# Reshaping a minibinder against a Flavobacteriales YfiR family protein

A tryptophan sits in a loop just beyond the greasy N-terminal helix of the target, a YfiR family protein from Flavobacteriales. Elsewhere, the site offers nonpolar and aromatic side chains bordered by lysines. The binder has 67 residues and three helices. All structures and binding outcomes here are computational predictions, not measurements.

Target: MKRIIQIAIFILFSTGVAWGQGAAGGANLKLKSMFVYNFIKNVEWPSSQKSGDFNVTVLGDKDLYQMMNSTYAGKEINGQKIVFSYVDAYSEVGTAHILYIAPKFSSDLAKYSQKLRKNKTLVVSDKGGLLYDGSVINFVVSNNKLLFEISKSNAELVPLTIGPSLLKMATTVI

Starting binder: MSEKDEEKLKEYKPLLKKLLKNKPANVDELFDLVEKIGDDEDDDDSSFGFRLIIMLQEVFEEHEEEQ

Predicted structure:
């Protein structure tokens, strides 16, 4: 508390700039970026995935890719450096620890879900119903808040171990 | 979640609201501060980062309502 309170007090006295108007769209991208970063901390991949870079691929949302990359590229978690990539087709997805799928790519997820599972990929989606099509974590809006739901059964098929704290934070676990 | 982490969240919320009220152009700085808080405090409770993100959304919602 002491160090963080001192930082916040310093910001109050040292900044005098008016709020920018572009914050609403950027805020949603930043919130999703922060959630994904915390998913990395609270999911365990198989041992085959615990060496080398930690690869996060963003399918179909260039602005979200740019937000994630500008915020978190090069950070390390558990000895793995986080590397972000952008693709605009499922055929371009390599082996990834996390694949975020923009809503416009939702209808094809079921077609690729077995390949993604074989590659040990945590699929994060952003459209209702996708937990039944192979997604493991799906963003939802509930009571005007960005939250998420989880398929524990899909996680087990990859396999991924979802931390108990992450399960407790989901709006729904199936 | 530890009692310490609940107390920390209760202390952070009014501070974040004050920052947002006094510096409307500081949304990016607010996110940067929240990210640093999450990195510094996460050792005590793995759910802290998620709860902090949810609290930040409460701060934004309450700020909109107070305008």
């Amino acid at each position: 508390m002491k160090r963080i309170i001192q930082i916040a007090i310093f910001i109050l006295f040292s900044t005098g700039v008016a709020w920018g108007q572009g914050a609403a769209g950027g805020a949603n991208l930043k919130l999703k970026s922060m959630f994904v970063y915390n998913f990395i901390k609270n999911v365990e991949w198989p041992s085959s995935q615990k060496s080398g870079d930690f690869n996060v691929t963003v399918l179909g949302d260039k602005d979200l890719y740019q937000m994630m990359n500008s915020t978190y590229a090069g950070k390390e978690i558990n000895g793995q450096k986080i590397v972000f990539s952008y693709v605009d087709a499922y055929s371009e997805v390599g082996t990834a620890h996390i694949l975020y799928i923009a809503p416009k790519f939702s209808s094809d997820l079921a077609k690729y879900s077995q390949k993604l599972r074989k590659n040990k990929t945590l699929v994060v989606s952003d459209k209702g119903g996708l937990l039944y099509d192979g997604s493991v974590i799906n963003f939802v809006v509930s009571n005007n808040k960005l939250l998420f739901e989880i398929s524990k059964s899909n996680a087990e098929l990859v396999p991924l171990t979802i931390g108990p704290s992450l399960l407790k934070m989901a709006t729904t676990v199936i | 979640m530890s009692e310490k982490d609940e107390e920390k969240l209760k202390e952070y919320k009014p501070l974040l609201k004050k920052l947002l009220k006094n510096k409307p152009a500081n949304v990016d700085e607010l996110f940067d501060l929240v990210e640093k808080i999450g990195d510094d405090e996460d050792d005590d409770d793995s759910s802290f980062g998620f709860r902090l993100i949810i609290m930040l959304q409460e701060v934004f919602e309450e700020h909109e309502e107070e305008q």

Each variant is built on, and compared with, the incumbent, meaning the best design so far.

## Leu15 to Ile

Introduced into the incumbent, Leu15 to Ile produces no net change in predicted binding. Leucine, on binder helix 1, rests against target Ala8, while isoleucine finds no lasting partner. That small contact appears dispensable, and the starting design stays.

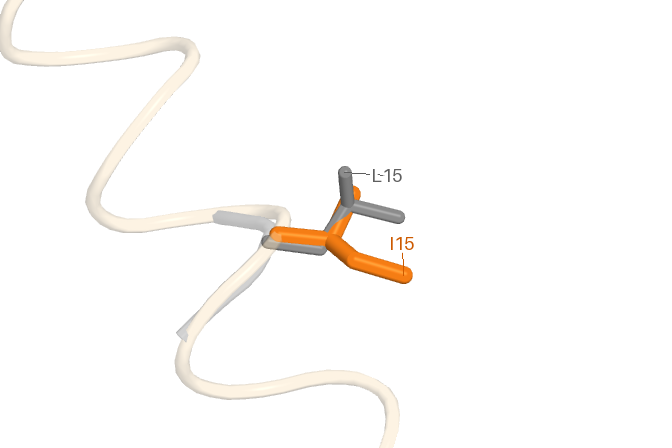
Leu15 to Ile, with the old side chain gray and the new one orange; target residues, blue in these close-ups, are too distant to appear. These views use one predicted model apiece and draw its polar contacts as dashes; only those that persist from model to model count as bonds in the text.

## Lys23 to Trp

When Lys23 to Trp is introduced, predicted binding is essentially unchanged. The loop lysine lies against target Thr15 and Trp19 and hydrogen-bonds to the Thr15 backbone. Tryptophan meets target Ala23 instead. As the binder shifts, its helix 3 gains nonpolar contacts while its Phe31 loses some, perhaps an even trade. Lysine stays.

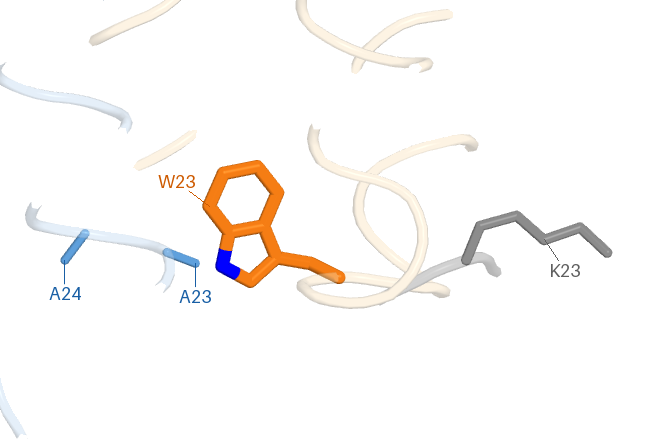
Lys23 to Trp, with target Ala23 and Ala24.

## Asp32 to Glu

Modeling suggests that, upon replacement of Asp32 with Glu, the binder retains its affinity. Aspartate, on helix 2, forms a salt bridge with target Lys30 that the longer glutamate does not maintain. Binder Glu35 also loses target Lys75 but picks up Met34. Neither bridge seems essential, and the incumbent stands.

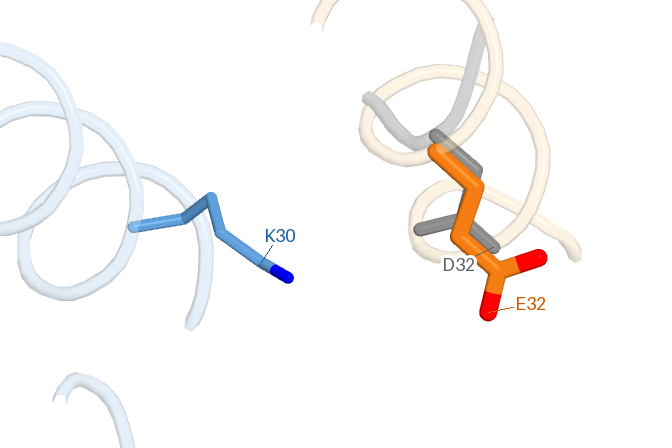
Asp32 to Glu, with target Lys30.

## Ser46 to His

Annotation for Ser46 to His: predicted affinity-neutral. Serine, in the loop before helix 3, hydrogen-bonds to target Asn42 and Ser165. In a shifted pose, histidine keeps the backbone bond to Asn42 and leans on target Lys41. Binder Asp45 now bonds to Ser165, which may compensate. Histidine is not adopted.

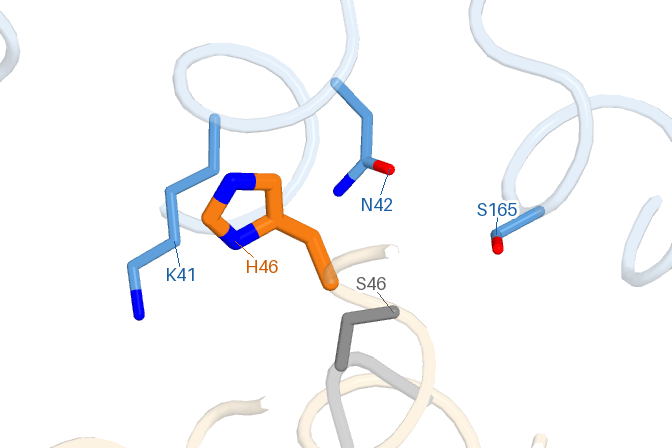
Ser46 to His, with target Lys41, Asn42 and Ser165.

## Ala25 to Thr, Ile37 to Val, Ser47 to Tyr and Phe50 to Gln

Introduced together, these four replacements produce a loss in predicted binding. The binder docks differently, and its positions 25, 37 and 47 let go of target Trp19, Ile4 and Ser165, respectively.

Phe50, on binder helix 3, fills a largely nonpolar pocket of target Phe35, Asn38, Phe39, Asn42, Phe148, Leu166 and Met169. Glutamine touches only target Thr171. A polar amide is a plausible mismatch for that pocket, though its effect is not isolated. All four are dropped.

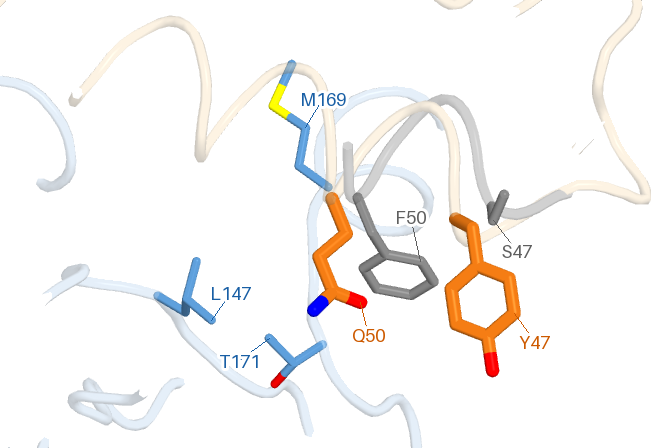
Phe50 to Gln and Ser47 to Tyr, with target Leu147, Met169 and Thr171.

## Glu35 to Ile

When Glu35 to Ile is introduced, predicted binding improves. Glutamate, on helix 2, hydrogen-bonds to target Tyr72 and pairs with Lys75. Isoleucine gives up both and settles on target Met34 as the pose adjusts. Extending the nonpolar face of this helix may be worth more than polar bonds that compete with water. This variant becomes the incumbent.

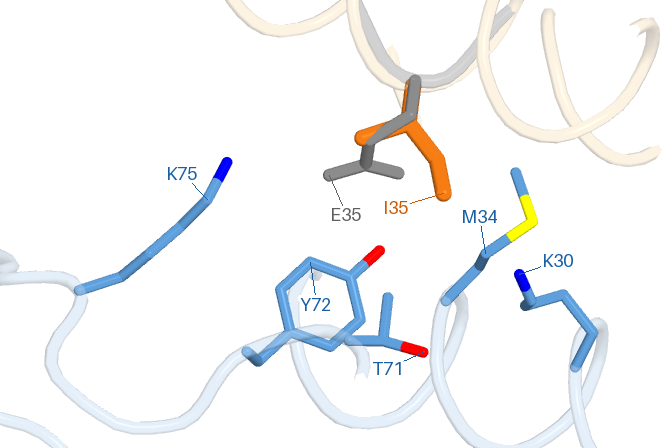
Glu35 to Ile, with target Lys30, Met34, Thr71, Tyr72 and Lys75.

## Pro14 to Lys

Modeling suggests that, upon replacement of Pro14 with Lys, the binder gains affinity. Neither residue holds a contact with the target, so direct interactions do not explain it. Removing proline may regularize helix 1; the pose moves, and binder Ser47 reaches target Met169. Lys14 is carried forward.

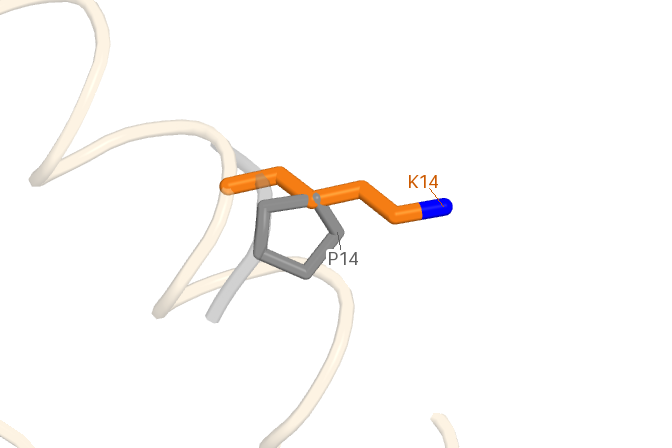
Pro14 to Lys, with no target residue near enough to draw.

## Phe31 to Gln

Annotation for Phe31 to Gln: predicted strongly affinity-reducing. The ring on helix 2 nestles among target Ala27, Lys30, Leu31 and Met34, and glutamine holds none of them. The binder shifts, its Val34 leaving target Met34 and its Asp42 leaving target Lys41. This single replacement suggests that the ring anchors the helix on a greasy surface. Phenylalanine stays.

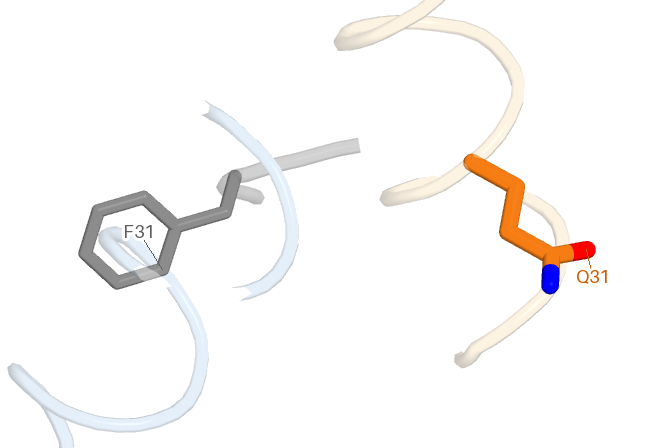
Phe31 to Gln, with no target residue within drawing range.

## Asp39 to Asn, Asp42 to Ala, Asp45 to Glu and Glu65 to Met

Introduced together, these replacements produce no net change in predicted binding. At the end of binder helix 2 and in the following loop, Asn39 and Ala42 forfeit salt bridges to target Lys75 and Lys41. Ala42 and Glu45 make backbone hydrogen bonds to Lys41, and Glu45 trades target Ser165 for Asn42. Binder position 65 stays off the interface. The new bonds may offset the lost charge pairs. None of the four is kept.

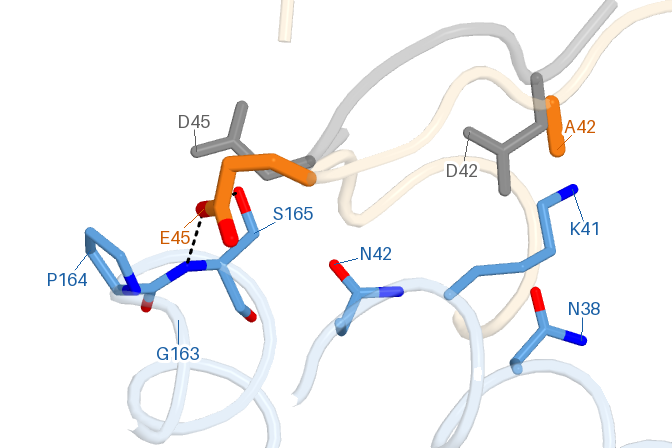
Asp45 to Glu and Asp42 to Ala, with target Asn38, Lys41, Asn42 and Ser165 among the residues drawn.

## Lys36 to Glu, Ser46 to Gly, Ser47 to Glu and Phe60 to Leu

When these four replacements are introduced, predicted binding improves. Binder position 36, previously unengaged, now pairs with target Arg3 and touches Ile7. On helix 3, Glu47 exchanges serine's contacts with target Ser165 and Met169 for a salt bridge to Lys168. Gly46 only grazes the target, as serine did, and Leu60 loses phenylalanine's contact with target Trp19.

The new acids suit their basic partners, but the pose also shifts, and no one replacement can be credited. All four enter the incumbent.

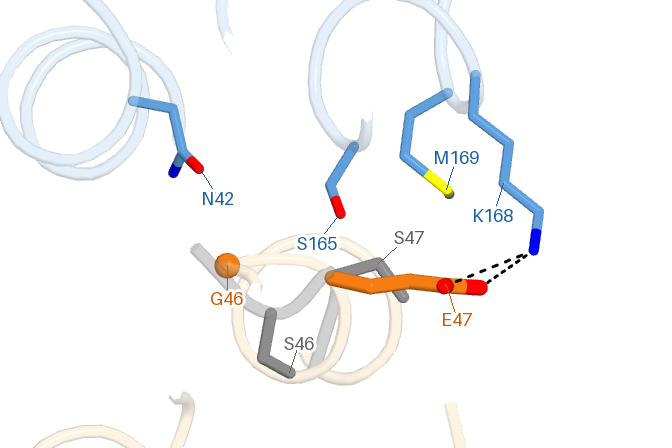
Ser47 to Glu and Ser46 to Gly, with target Asn42, Ser165, Lys168 and Met169.

## Leu19 to Phe, Glu36 to Asn, Phe50 to Leu and Ile53 to Phe

Modeling suggests that, upon these four replacements, the binder loses much of its affinity. Binder Phe19 abandons leucine's contacts with target Ala8, Ile11 and Leu12, and Asn36 loses target Arg3 and Ile7. Leu50 remains in the pocket but no longer reaches target Phe39 or Asn42. Phe53, like isoleucine, lies on target Met34 and Phe35.

A looser hold on the target's N-terminal helix and an underfilled pocket could both contribute. The incumbent stands.

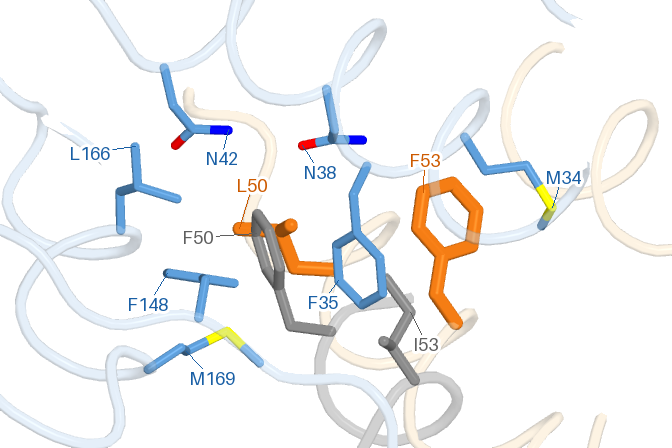
Phe50 to Leu and Ile53 to Phe, with target residues including Met34, Phe35, Phe148 and Met169.

## Glu7 to Lys

Annotation for Glu7 to Lys: predicted affinity-neutral. This helix 1 position engages the target with neither charge, which probably explains the indifference. Glutamate stays.

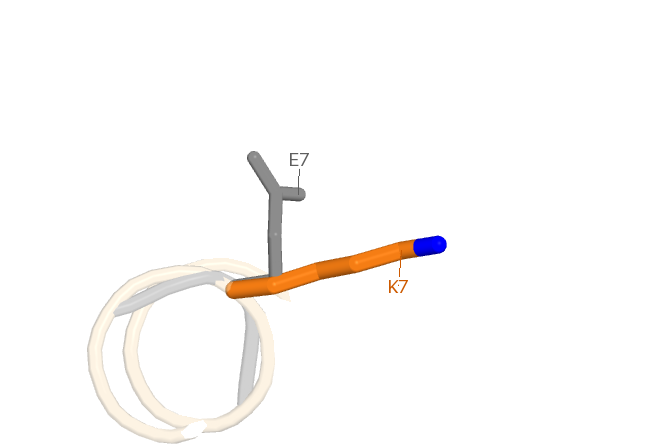
Glu7 to Lys, with no target residue close enough to show.

## Lys23 to Tyr

Introduced into the incumbent, Lys23 to Tyr produces a gain in predicted binding. The lysine by now only brushes the target, whereas tyrosine rests on target Phe13. The pose shifts: binder Leu19 and Asn26 also gather on Phe13, and Leu15 meets target Ile9, while contacts with target Ile4, Ile11 and Leu12 lapse.

A cluster around Phe13 may explain the gain. Tryptophan gave no predicted benefit here in an earlier background, so an aromatic ring alone seems insufficient. Tyr23 is carried forward.

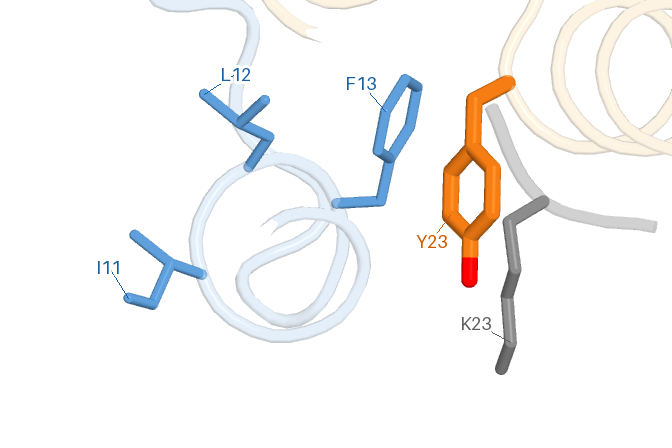
Lys23 to Tyr, with target Ile11, Leu12 and Phe13.

## Tyr23 to Met, Glu47 to Met, Gln57 to Asp and Glu61 to Lys

When these replacements are introduced, predicted binding is greatly weakened. Binder Met23 moves to target Ile11, and the Phe13 cluster dissolves. Met47 still touches target Lys168 but cannot pair with its charge. On binder helix 3, the shorter Asp57 keeps target Leu31 and the backbone bond to Leu146 but loses glutamine's packing against Lys145 and Leu146. Lys61 gives up the bridge to target Lys145 and turns to Asn144. The damage cannot be apportioned, and all four are discarded.

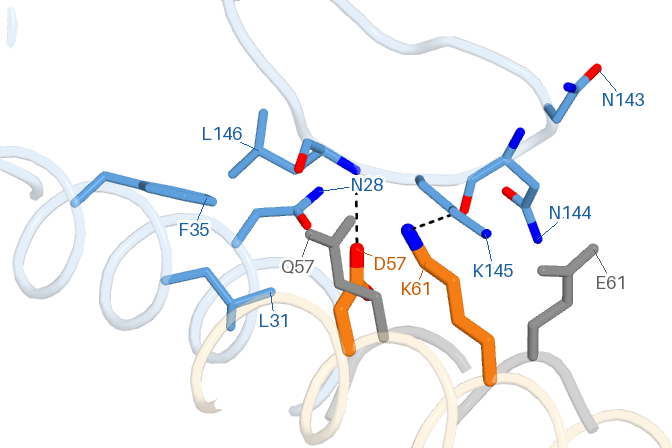
Gln57 to Asp and Glu61 to Lys, with target residues including Leu31, Asn144, Lys145 and Leu146.

## Glu61 to Ile

Modeling suggests that, upon replacement of Glu61 with Ile, the binder retains its affinity. Isoleucine sits against target Asn144 and loses the salt bridge to Lys145. Binder Glu58 takes over that lysine, which may cushion the change. The incumbent stands.

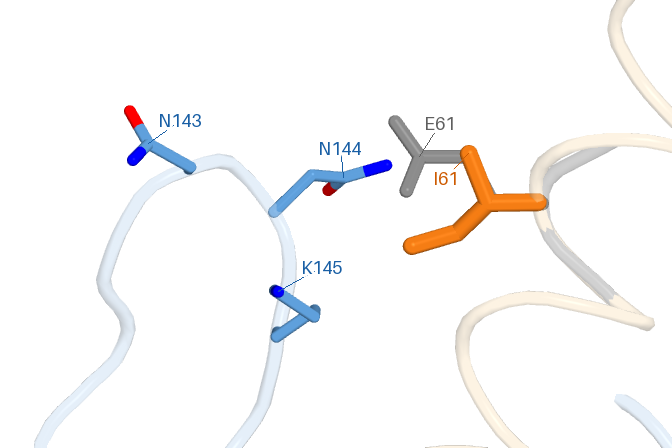
Glu61 to Ile, with target Asn143, Asn144 and Lys145.

## The resulting binder

The best design is the Lys23 to Tyr variant, which also carries Lys14, Ile35, Glu36, Gly46, Glu47 and Leu60. Its predicted binding is far better than the starting binder's, and its interface is modeled with confidence.

Final binder: MSEKDEEKLKEYKKLLKKLLKNYPANVDELFDLVIEIGDDEDDDDGEFGFRLIIMLQEVLEEHEEEQ

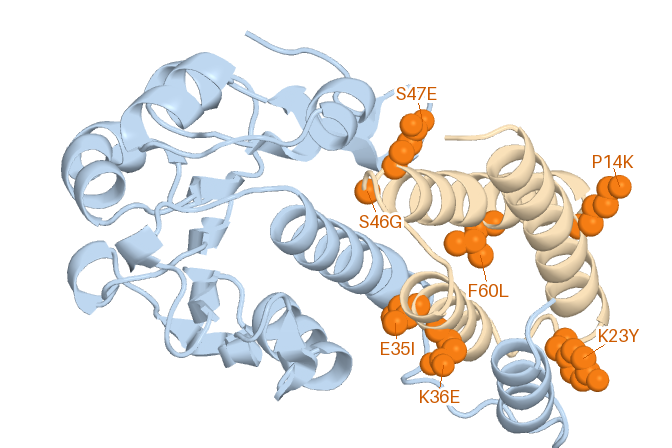
The final complex, with the target pale blue, the binder pale orange and the replaced side chains as orange spheres.

## What this target wants

The predictions favor a nonpolar core built around two binder phenylalanines. Phe31 covers target Ala27, Lys30, Leu31 and Met34 and has the most direct support. Phe50 fills the pocket around target Phe35, Phe39 and Phe148, although it is only ever replaced alongside other residues. Binder Ile35 and Ile53 add hydrophobic cover on target Met34, and Gln57 bonds to the backbone of target Leu146.

At the target's N-terminal helix, the models favor binder Tyr23 on Phe13, supported by binder Leu15, Leu19 and Leu33. That helix changes partners repeatedly, so the details are less certain: binder Glu36 ends up against target Ile5, without its bridge to Arg3.

Around the rim, acids suit the target's lysines, as with binder Glu47 at Lys168, but several such bridges can be traded at little predicted cost. The predictions argue against glutamine at position 31 and, more tentatively, against polar or smaller side chains at 50, proline at 14, and combinations that disturb the Phe13 cluster and helix 3 contacts together.